User: The target is the cyanophage baseplate Pam3 plug gp18 domain-containing protein from Pseudomonadota.

Target sequence: MHLIPVDSAPYQEMTIAFKAHALRLTLRYNSLADYWALDVFDLKRERYTAQGQPLIVGTPILWRRPIDYCFILTDENGIGLDPVGGEDLGQRCLLYIADKAQITALV

Starting nanobody: EVQLVESGGGVVQPGRSLRLSCAASGFSISFGSASWVRQAPGKGLEWIGDIHPDGSTDYNPSLKSLVTISRDDSTNTLYLQMNSLRAEDTAIYYCAKLRLEGGRFSVLWGKGTLVTVSS

In silico complex, binder last:
Amino acid sequence: MHLIPVDSAPYQEMTIAFKAHALRLTLRYNSLADYWALDVFDLKRERYTAQGQPLIVGTPILWRRPIDYCFILTDENGIGLDPVGGEDLGQRCLLYIADKAQITALV
Amino acid sequence: EVQLVESGGGVVQPGRSLRLSCAASGFSISFGSASWVRQAPGKGLEWIGDIHPDGSTDYNPSLKSLVTISRDDSTNTLYLQMNSLRAEDTAIYYCAKLRLEGGRFSVLWGKGTLVTVSS
């Protein structure tokens, strides 16, 4: 798995390479609904794999999509809450991209 | 207690090879996938590769020709073989393992081992 360098800025965009994938990630904080949303654009296929996906802890993100990767949010102090505003994203909650096979091997 | 401990780092000349070790204790290194990651001075973390329970590997495409990850289940140890080292390979090298505890994901990190490539 691979740590994605996120911070608390309410709009962030970055490009990552993972396995054979080249992905543009966009993170947006929705201050009205108090959640972080993730867009995943596949640069090689030139289409979105996901748009508006909520960032949550405890469950692999994009698990049900027909792709070989997913995203994991950690909960560094164990309080069990999804990230909200302030310093949650990039501090209490760290974002990783992982092979689904890594997650399957844990269960 | 559960831990990962890296070793084998040090100062090495450009063009040389180096093998890093990651000793696991408190769990089997073959249970679940494990990763090597590095951080160069002033840079972010860079994924090197993964090894899966069946022994298959995936590598960062930019490093694939320079590195090999292997595992010895009898000694519960993960290895990173690095060849043709360059100054840009100077970094702290970590092994890491994704864990699921009490329904929550966490990453177990080793303390890291410093590799300095210098003439």

Reply: All structures and binding outcomes here are computed predictions, not measurements.

User: Numbering each chain sequentially, what happens with histidine in place of Gly32 in the nanobody's CDR1 and proline in place of Arg99 in CDR3?

Reply: Predicted affinity decreases relative to the starting design. Neither nanobody can be placed reliably on the target, so contacts cannot explain the difference.

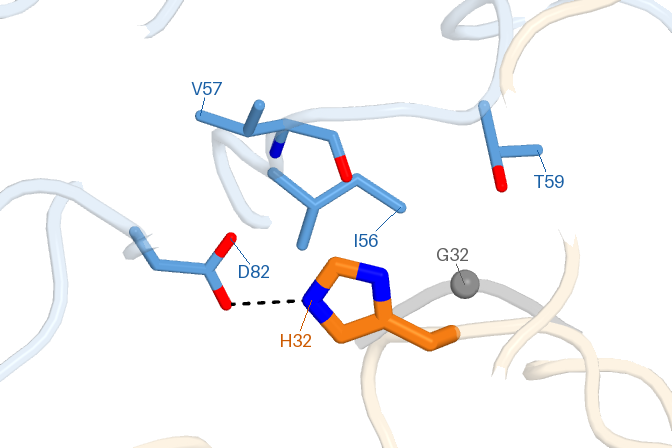
Histidine in place of Gly32 near target Ile56, Val57, Thr59 and Asp82, with the old binder laid onto the new pose; the old residue is gray, the new one orange and the target's residues blue. These views use one predicted model apiece and draw its polar contacts as dashes; the description keeps to bonds found in a majority of the models.

User: What about threonine in place of Ser33 in CDR1, with glycine in place of Asp50 in CDR2?

Reply: This pair decreases predicted affinity too. It adds a methyl group at one position and removes a carboxylate at the other, but the binding geometry remains uncertain, and neither mutation can be singled out.

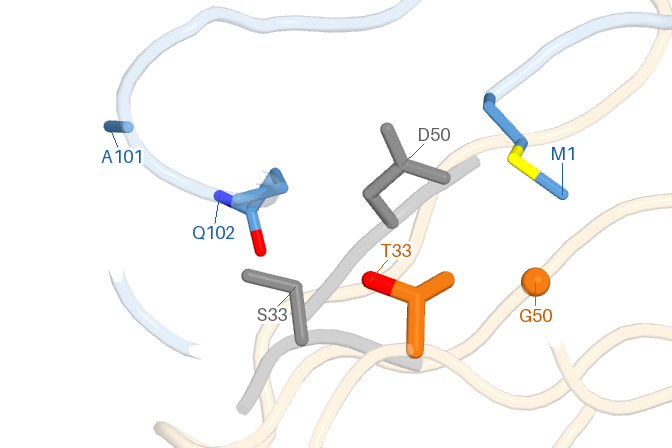
Threonine in place of Ser33 and glycine in place of Asp50, with target Met1, Ala101 and Gln102.

User: And glycine in place of Ser106 in CDR3?

Reply: Predicted affinity is essentially unchanged, so the starting design stays. Glycine removes a hydroxyl and allows more backbone freedom, but there are no dependable contacts to compare.

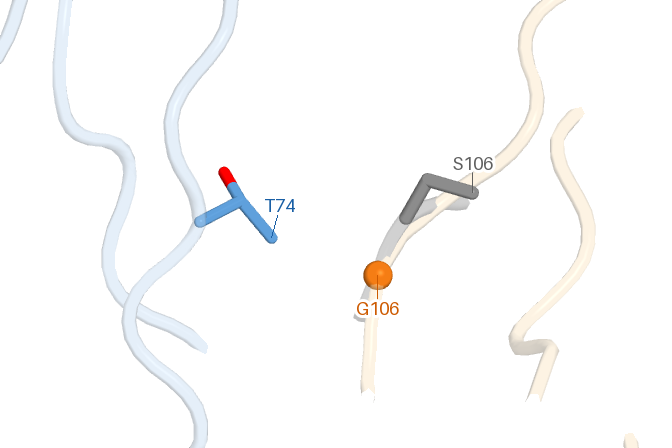
Glycine in place of Ser106, with target Thr74.

User: How does the nanobody fare with isoleucine in place of Phe31 in CDR1 and glutamine in place of Pro53 in CDR2?

Reply: Predicted affinity increases, making this the best design so far, and both mutations carry forward. The nanobody now has a credible placement, in which Ile31 just grazes target Leu106 and Gln53 just reaches target Ala105. Such light contacts hardly explain the gain. Replacing a bulky ring or a rigid proline may help the loops settle, but the two effects cannot be separated.

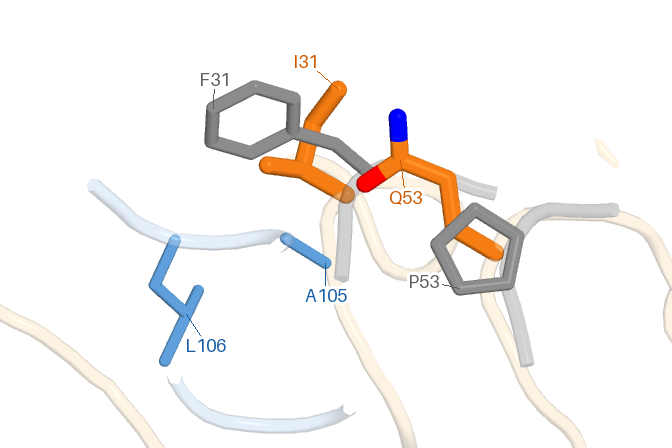
Glutamine in place of Pro53 and isoleucine in place of Phe31, with target Ala105 and Leu106.

User: On that design, what does isoleucine in place of Val107 in CDR3 do?

Reply: It decreases predicted affinity. Val107 rests against target Met1, Thr74 and Tyr96, whereas the mutant has no well-defined binding mode. Isoleucine is just one carbon larger, which suggests that this spot has little spare room.

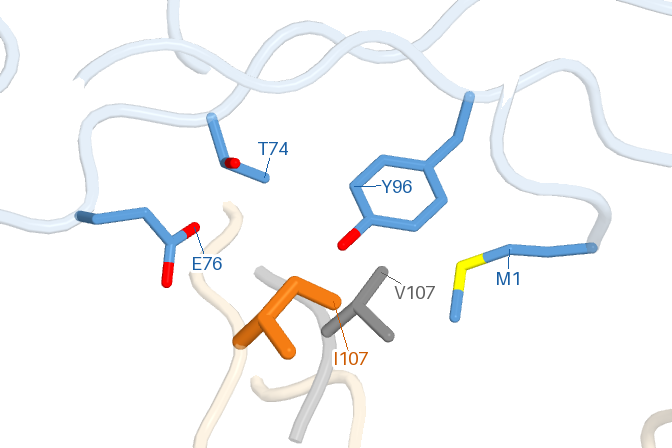
Isoleucine in place of Val107, with target Met1, Thr74, Glu76 and Tyr96.

User: What about tyrosine in place of Ser35 in CDR1, together with tryptophan in place of Lys97 in CDR3?

Reply: The result is a decrease in predicted affinity. Both original residues brush target Met1, and Lys97 also skims target Leu106. With the aromatic replacements, the placement becomes uncertain. Their combined bulk may crowd the target's amino terminus, since a light contact need not mean an empty pocket.

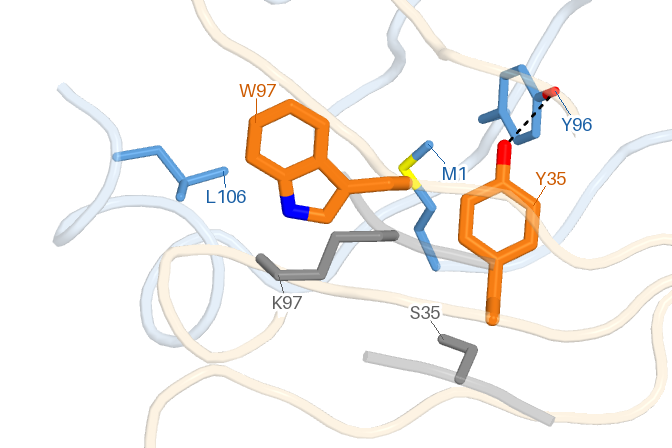
Tyrosine in place of Ser35 and tryptophan in place of Lys97, with target Met1, Tyr96 and Leu106.

User: And threonine in place of Arg104 in CDR3?

Reply: Predicted affinity decreases. Arg104 lies against Gly58 in a target loop, and the mutant cannot be positioned with confidence. Arginine's long side chain offers packing surface as well as charge, and a short, branched threonine probably lacks that reach.

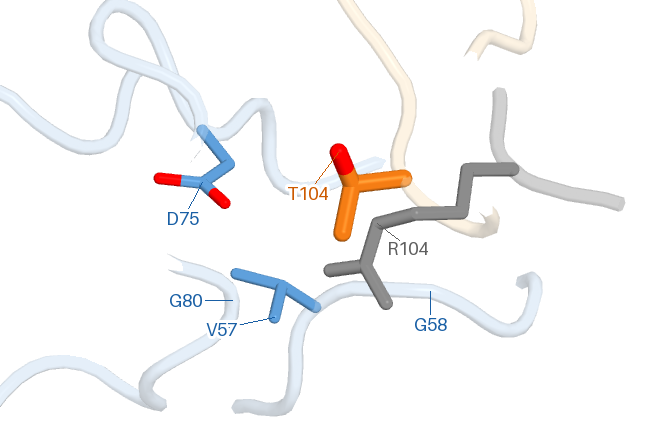
Threonine in place of Arg104, with target Val57, Gly58, Asp75 and Gly80.

User: What comes of glutamate in place of Leu98, also in CDR3?

Reply: Predicted affinity decreases sharply. Leu98 nestles against target Met1 and Leu106, both hydrophobic, while the glutamate mutant finds no convincing fit. A likely reason is the cost of stripping water from a carboxylate and burying it among nonpolar side chains.

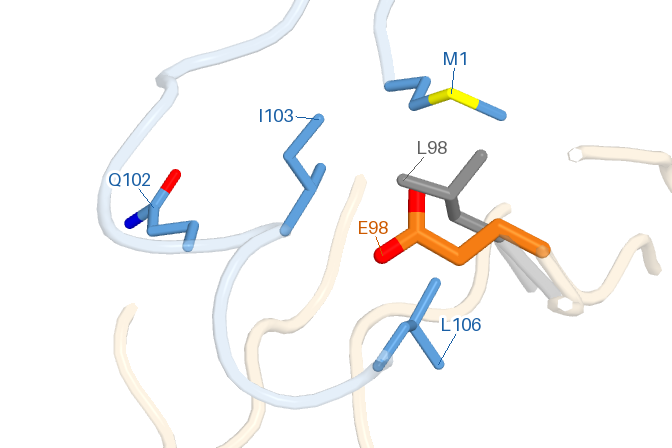
Glutamate in place of Leu98, with target Met1, Gln102, Ile103 and Leu106.

User: How about tyrosine in place of His52 in CDR2?

Reply: Predicted affinity increases greatly, and this mutant becomes the best design so far. His52 sits against Gln102 on a target helix. Tyrosine keeps that contact and adds a hydrogen bond to Lys19 in a target loop, while the neighbouring nanobody residue Gln53 settles onto target Ala105. The longer, hydroxyl-tipped side chain seems well suited to spanning helix and loop.

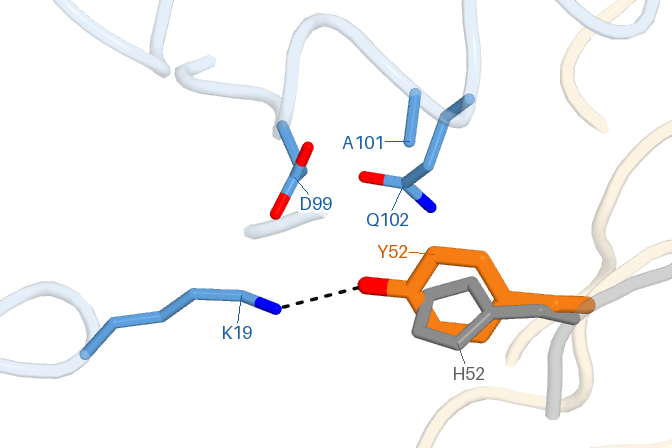
Tyrosine in place of His52, with target Lys19, Asp99, Ala101 and Gln102.

User: With Tyr52 carried forward, what happens with arginine in its place?

Reply: There is a large decrease in predicted affinity. Arginine only grazes target Asp99 and Gln102, giving up tyrosine's packing and its bond to Lys19. Elsewhere, nanobody Ser33 loses its hydrogen bond to target Gln102, and nanobody Asp58 its salt bridge with target Lys19. A flexible positive side chain near that lysine plausibly unsettles the surrounding polar network.

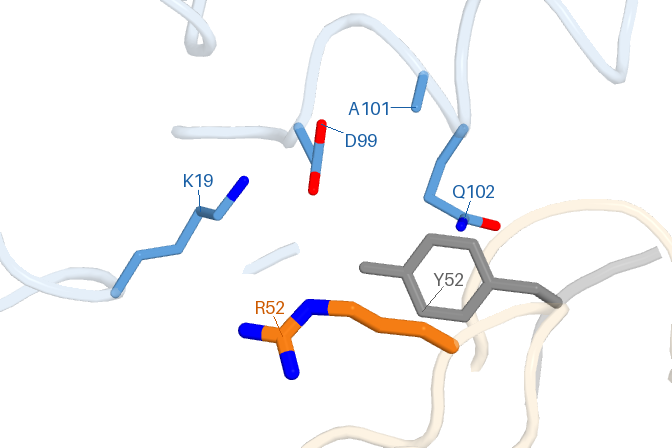
Arginine in place of Tyr52, with target Lys19, Asp99, Ala101 and Gln102.

User: Back in CDR3, what does alanine in place of Leu98 do?

Reply: It decreases predicted affinity. In the best design so far, Leu98 contacts target Met1, Gln102, Ile103 and Leu106, but alanine retains only Ile103. The nanobody shifts, bringing its Lys97 and Arg99 against target Leu106 and giving its Ser33 a backbone hydrogen bond to Gln102. Meanwhile, its Tyr52 and Asp58 let go of target Lys19, and its Gln53 leaves Ala105. Alanine appears too small to support the original arrangement.

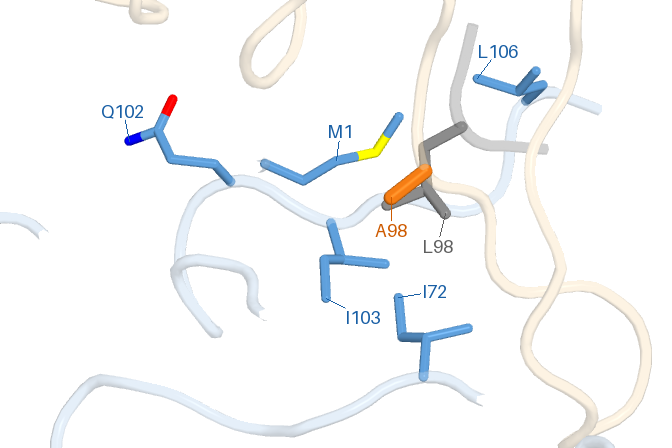
Alanine in place of Leu98, with target Met1, Ile72, Gln102, Ile103 and Leu106.

User: And isoleucine in place of Leu98?

Reply: Predicted affinity increases, so Ile98 joins the best design so far. It keeps the contacts with target Met1 and Ile103 and trades Gln102 and Leu106 for Ile72, on a target strand. Nanobody Arg104 also gains a contact with target Gly80. Isoleucine matches leucine in size and is similarly nonpolar, so the benefit probably comes from shape, with the branch closer to the backbone.

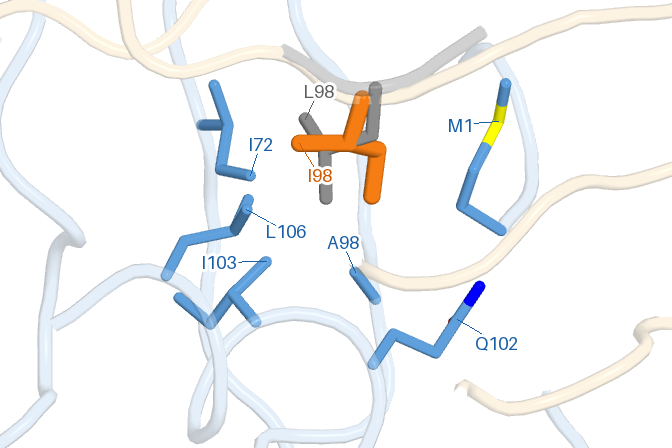
Isoleucine in place of Leu98, with target Met1, Ile72, Ala98, Gln102, Ile103 and Leu106.

User: What about histidine in place of Ser33 in CDR1?

Reply: Predicted affinity decreases steeply. Ser33 tucks against target Gln102 and hydrogen-bonds to both its backbone and its side chain. With histidine, no trustworthy placement emerges. The ring is probably too large for a space where a small hydroxyl fits closely.

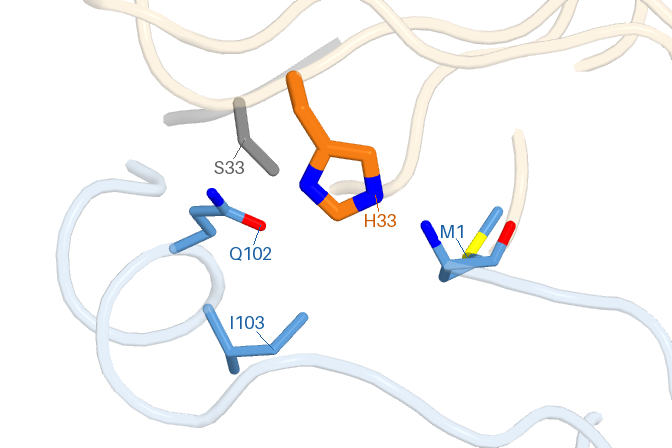
Histidine in place of Ser33, with target Met1, Gln102 and Ile103.

User: What happens with aspartate in place of Gly32 in CDR1 and tyrosine in place of Asp50 in CDR2?

Reply: Together they decrease predicted affinity greatly. Asp50 forms a salt bridge with target Lys19 and hydrogen bonds to Gln102 and the backbone of Met1, whereas tyrosine merely leans on Gln102. Position 32 stays marginal, with glycine skimming target Gln102 and Leu106, and aspartate only Leu106.

Nanobody Trp47 and Asp58 gain hydrogen bonds to the target's Met1 backbone and His2, respectively. However, nanobody Ser33 and Leu100 lose packing, and Trp109 loses its bond to target Tyr96. Removing the Asp50 carboxylate is a plausible cause of the decrease, though this mutant does not isolate it.

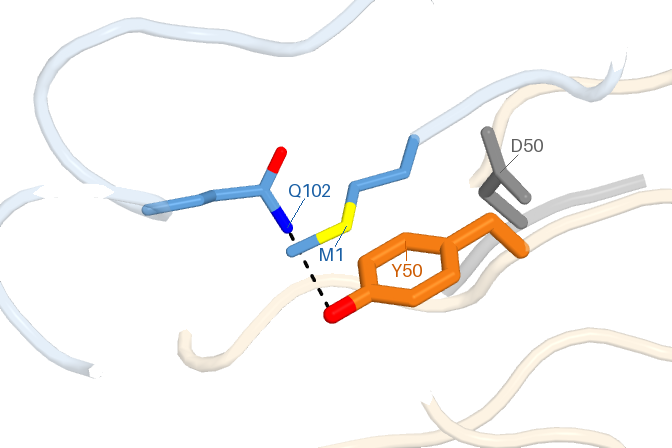
Tyrosine in place of Asp50, with target Met1 and Gln102 and the old binder laid onto the new pose.

User: How about histidine in place of Ser33 combined with glycine in place of Asp50?

Reply: Again predicted affinity decreases by a wide margin. Gly50 makes no consistent contact, and His33 lies against target Met1, bonding to its backbone, so neither position holds Gln102 any longer. The nanobody moves: its Trp47 meets target Leu3, its Tyr52 bonds to the Met1 backbone, and its Ile98 swaps Ile103 for Tyr96. Its Leu100 and Arg104 come away from target Leu106 and Gly58. The new contacts apparently cannot make up for those lost.

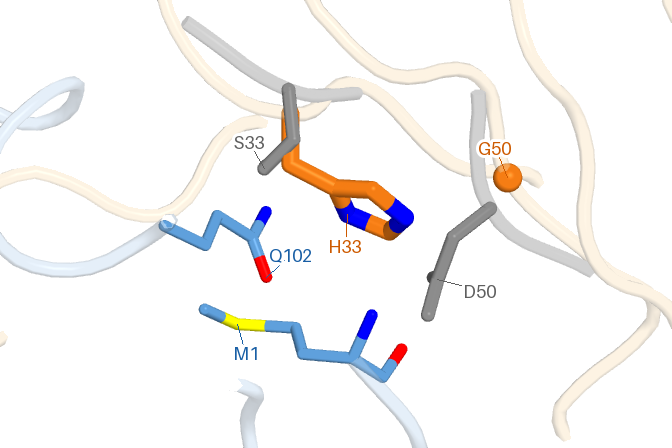
Histidine in place of Ser33 and glycine in place of Asp50, with target Met1 and Gln102 and the old binder laid onto the new pose.

User: And histidine in place of Gly32 with tryptophan in place of Tyr52?

Reply: A large decrease in predicted affinity follows. Tyr52 bonds to target Lys19 and rests on Ala101 and Gln102, while Gly32 lightly touches the same helix. The mutant's binding mode is unresolved. Tryptophan lacks tyrosine's hydroxyl, and histidine adds bulk where there is no side chain, so either or both could be responsible.

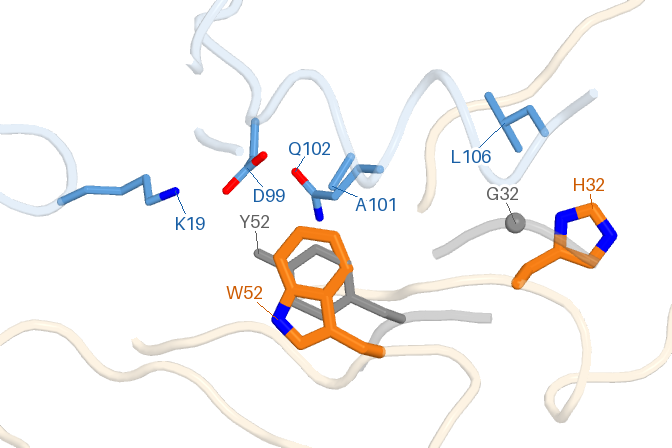
Tryptophan in place of Tyr52 and histidine in place of Gly32, with target Lys19, Asp99, Ala101, Gln102 and Leu106.

User: What about asparagine in place of Phe105 and isoleucine in place of Val107, both in CDR3?

Reply: Predicted affinity decreases markedly. Phe105 covers target Gly58, Pro60, Ile72, Ile103 and Leu106, and its backbone hydrogen-bonds to that of Gly58. Val107 rests on target Tyr96. The mutant has no reliable placement, perhaps because a small polar amide cannot cover that hydrophobic patch. Ile107 alone is unfavorable in an earlier design, though, so it may share the blame.

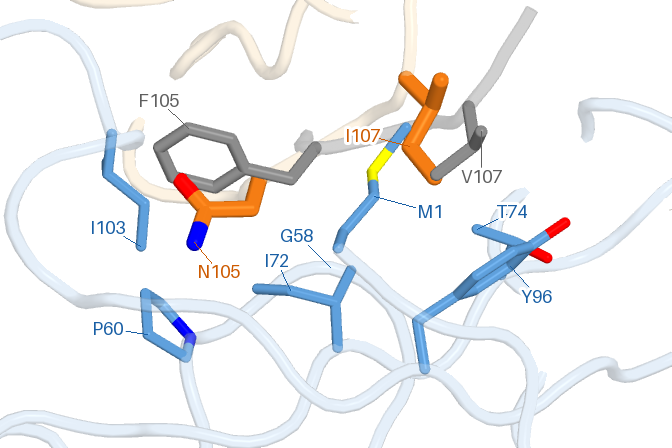
Asparagine in place of Phe105 and isoleucine in place of Val107, with target Met1, Gly58, Pro60, Ile72, Thr74, Tyr96 and Ile103.

User: Which design is best overall?

Reply: It has isoleucine in place of Phe31, tyrosine in place of His52, glutamine in place of Pro53 and isoleucine in place of Leu98. Its predicted affinity is far above that of the start, and its interface is modelled with confidence.

Its sequence: EVQLVESGGGVVQPGRSLRLSCAASGFSISIGSASWVRQAPGKGLEWIGDIYQDGSTDYNPSLKSLVTISRDDSTNTLYLQMNSLRAEDTAIYYCAKIRLEGGRFSVLWGKGTLVTVSS

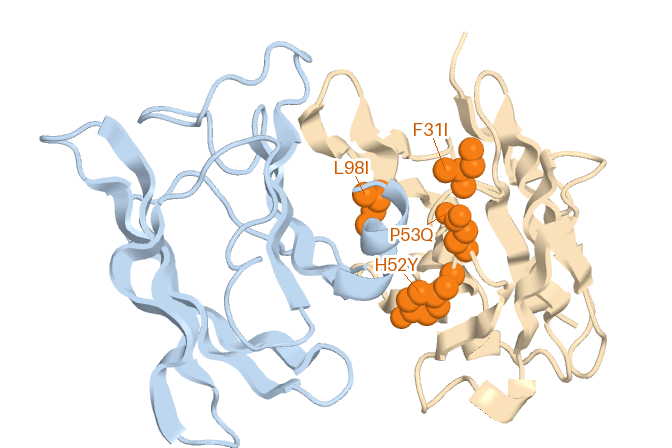
The whole final complex, with the target pale blue, the nanobody pale orange and the side chains that differ from the start as orange spheres.

User: What does this target want from a binder?

Reply: The predictions favor a polar network beside a closely fitted hydrophobic patch. Around target Lys19, Gln102 and the Met1 backbone, they favor a small hydroxyl at nanobody position 33, carboxylates at 50 and 58, and tyrosine at 52, which both packs and hydrogen-bonds.

On the patch around target Ile72, Ile103 and Leu106, they favor nonpolar CDR3 side chains: isoleucine ahead of leucine at 98, alongside Leu100 and Phe105. Nanobody Arg104 reaches the target loops at Gly58, Gly78 and Gly80, and Val107 meets target Tyr96. The framework contributes too, with Trp109 on target Tyr96, Trp47 on His2 and Lys19, and Leu45 on Leu3. The case for these framework residues, Asp58 and Leu100 rests on modelled contacts alone, and Ile31 and Gln53 are supported only as a pair.

The predictions argue against glutamate or alanine at 98, histidine at 33, arginine at 52, threonine at 104 and even the modest extra bulk of isoleucine at 107. With less certainty about the individual positions, they also disfavor replacing Gly32, Asp50 or Phe105, or putting large aromatic rings at 35 and 97.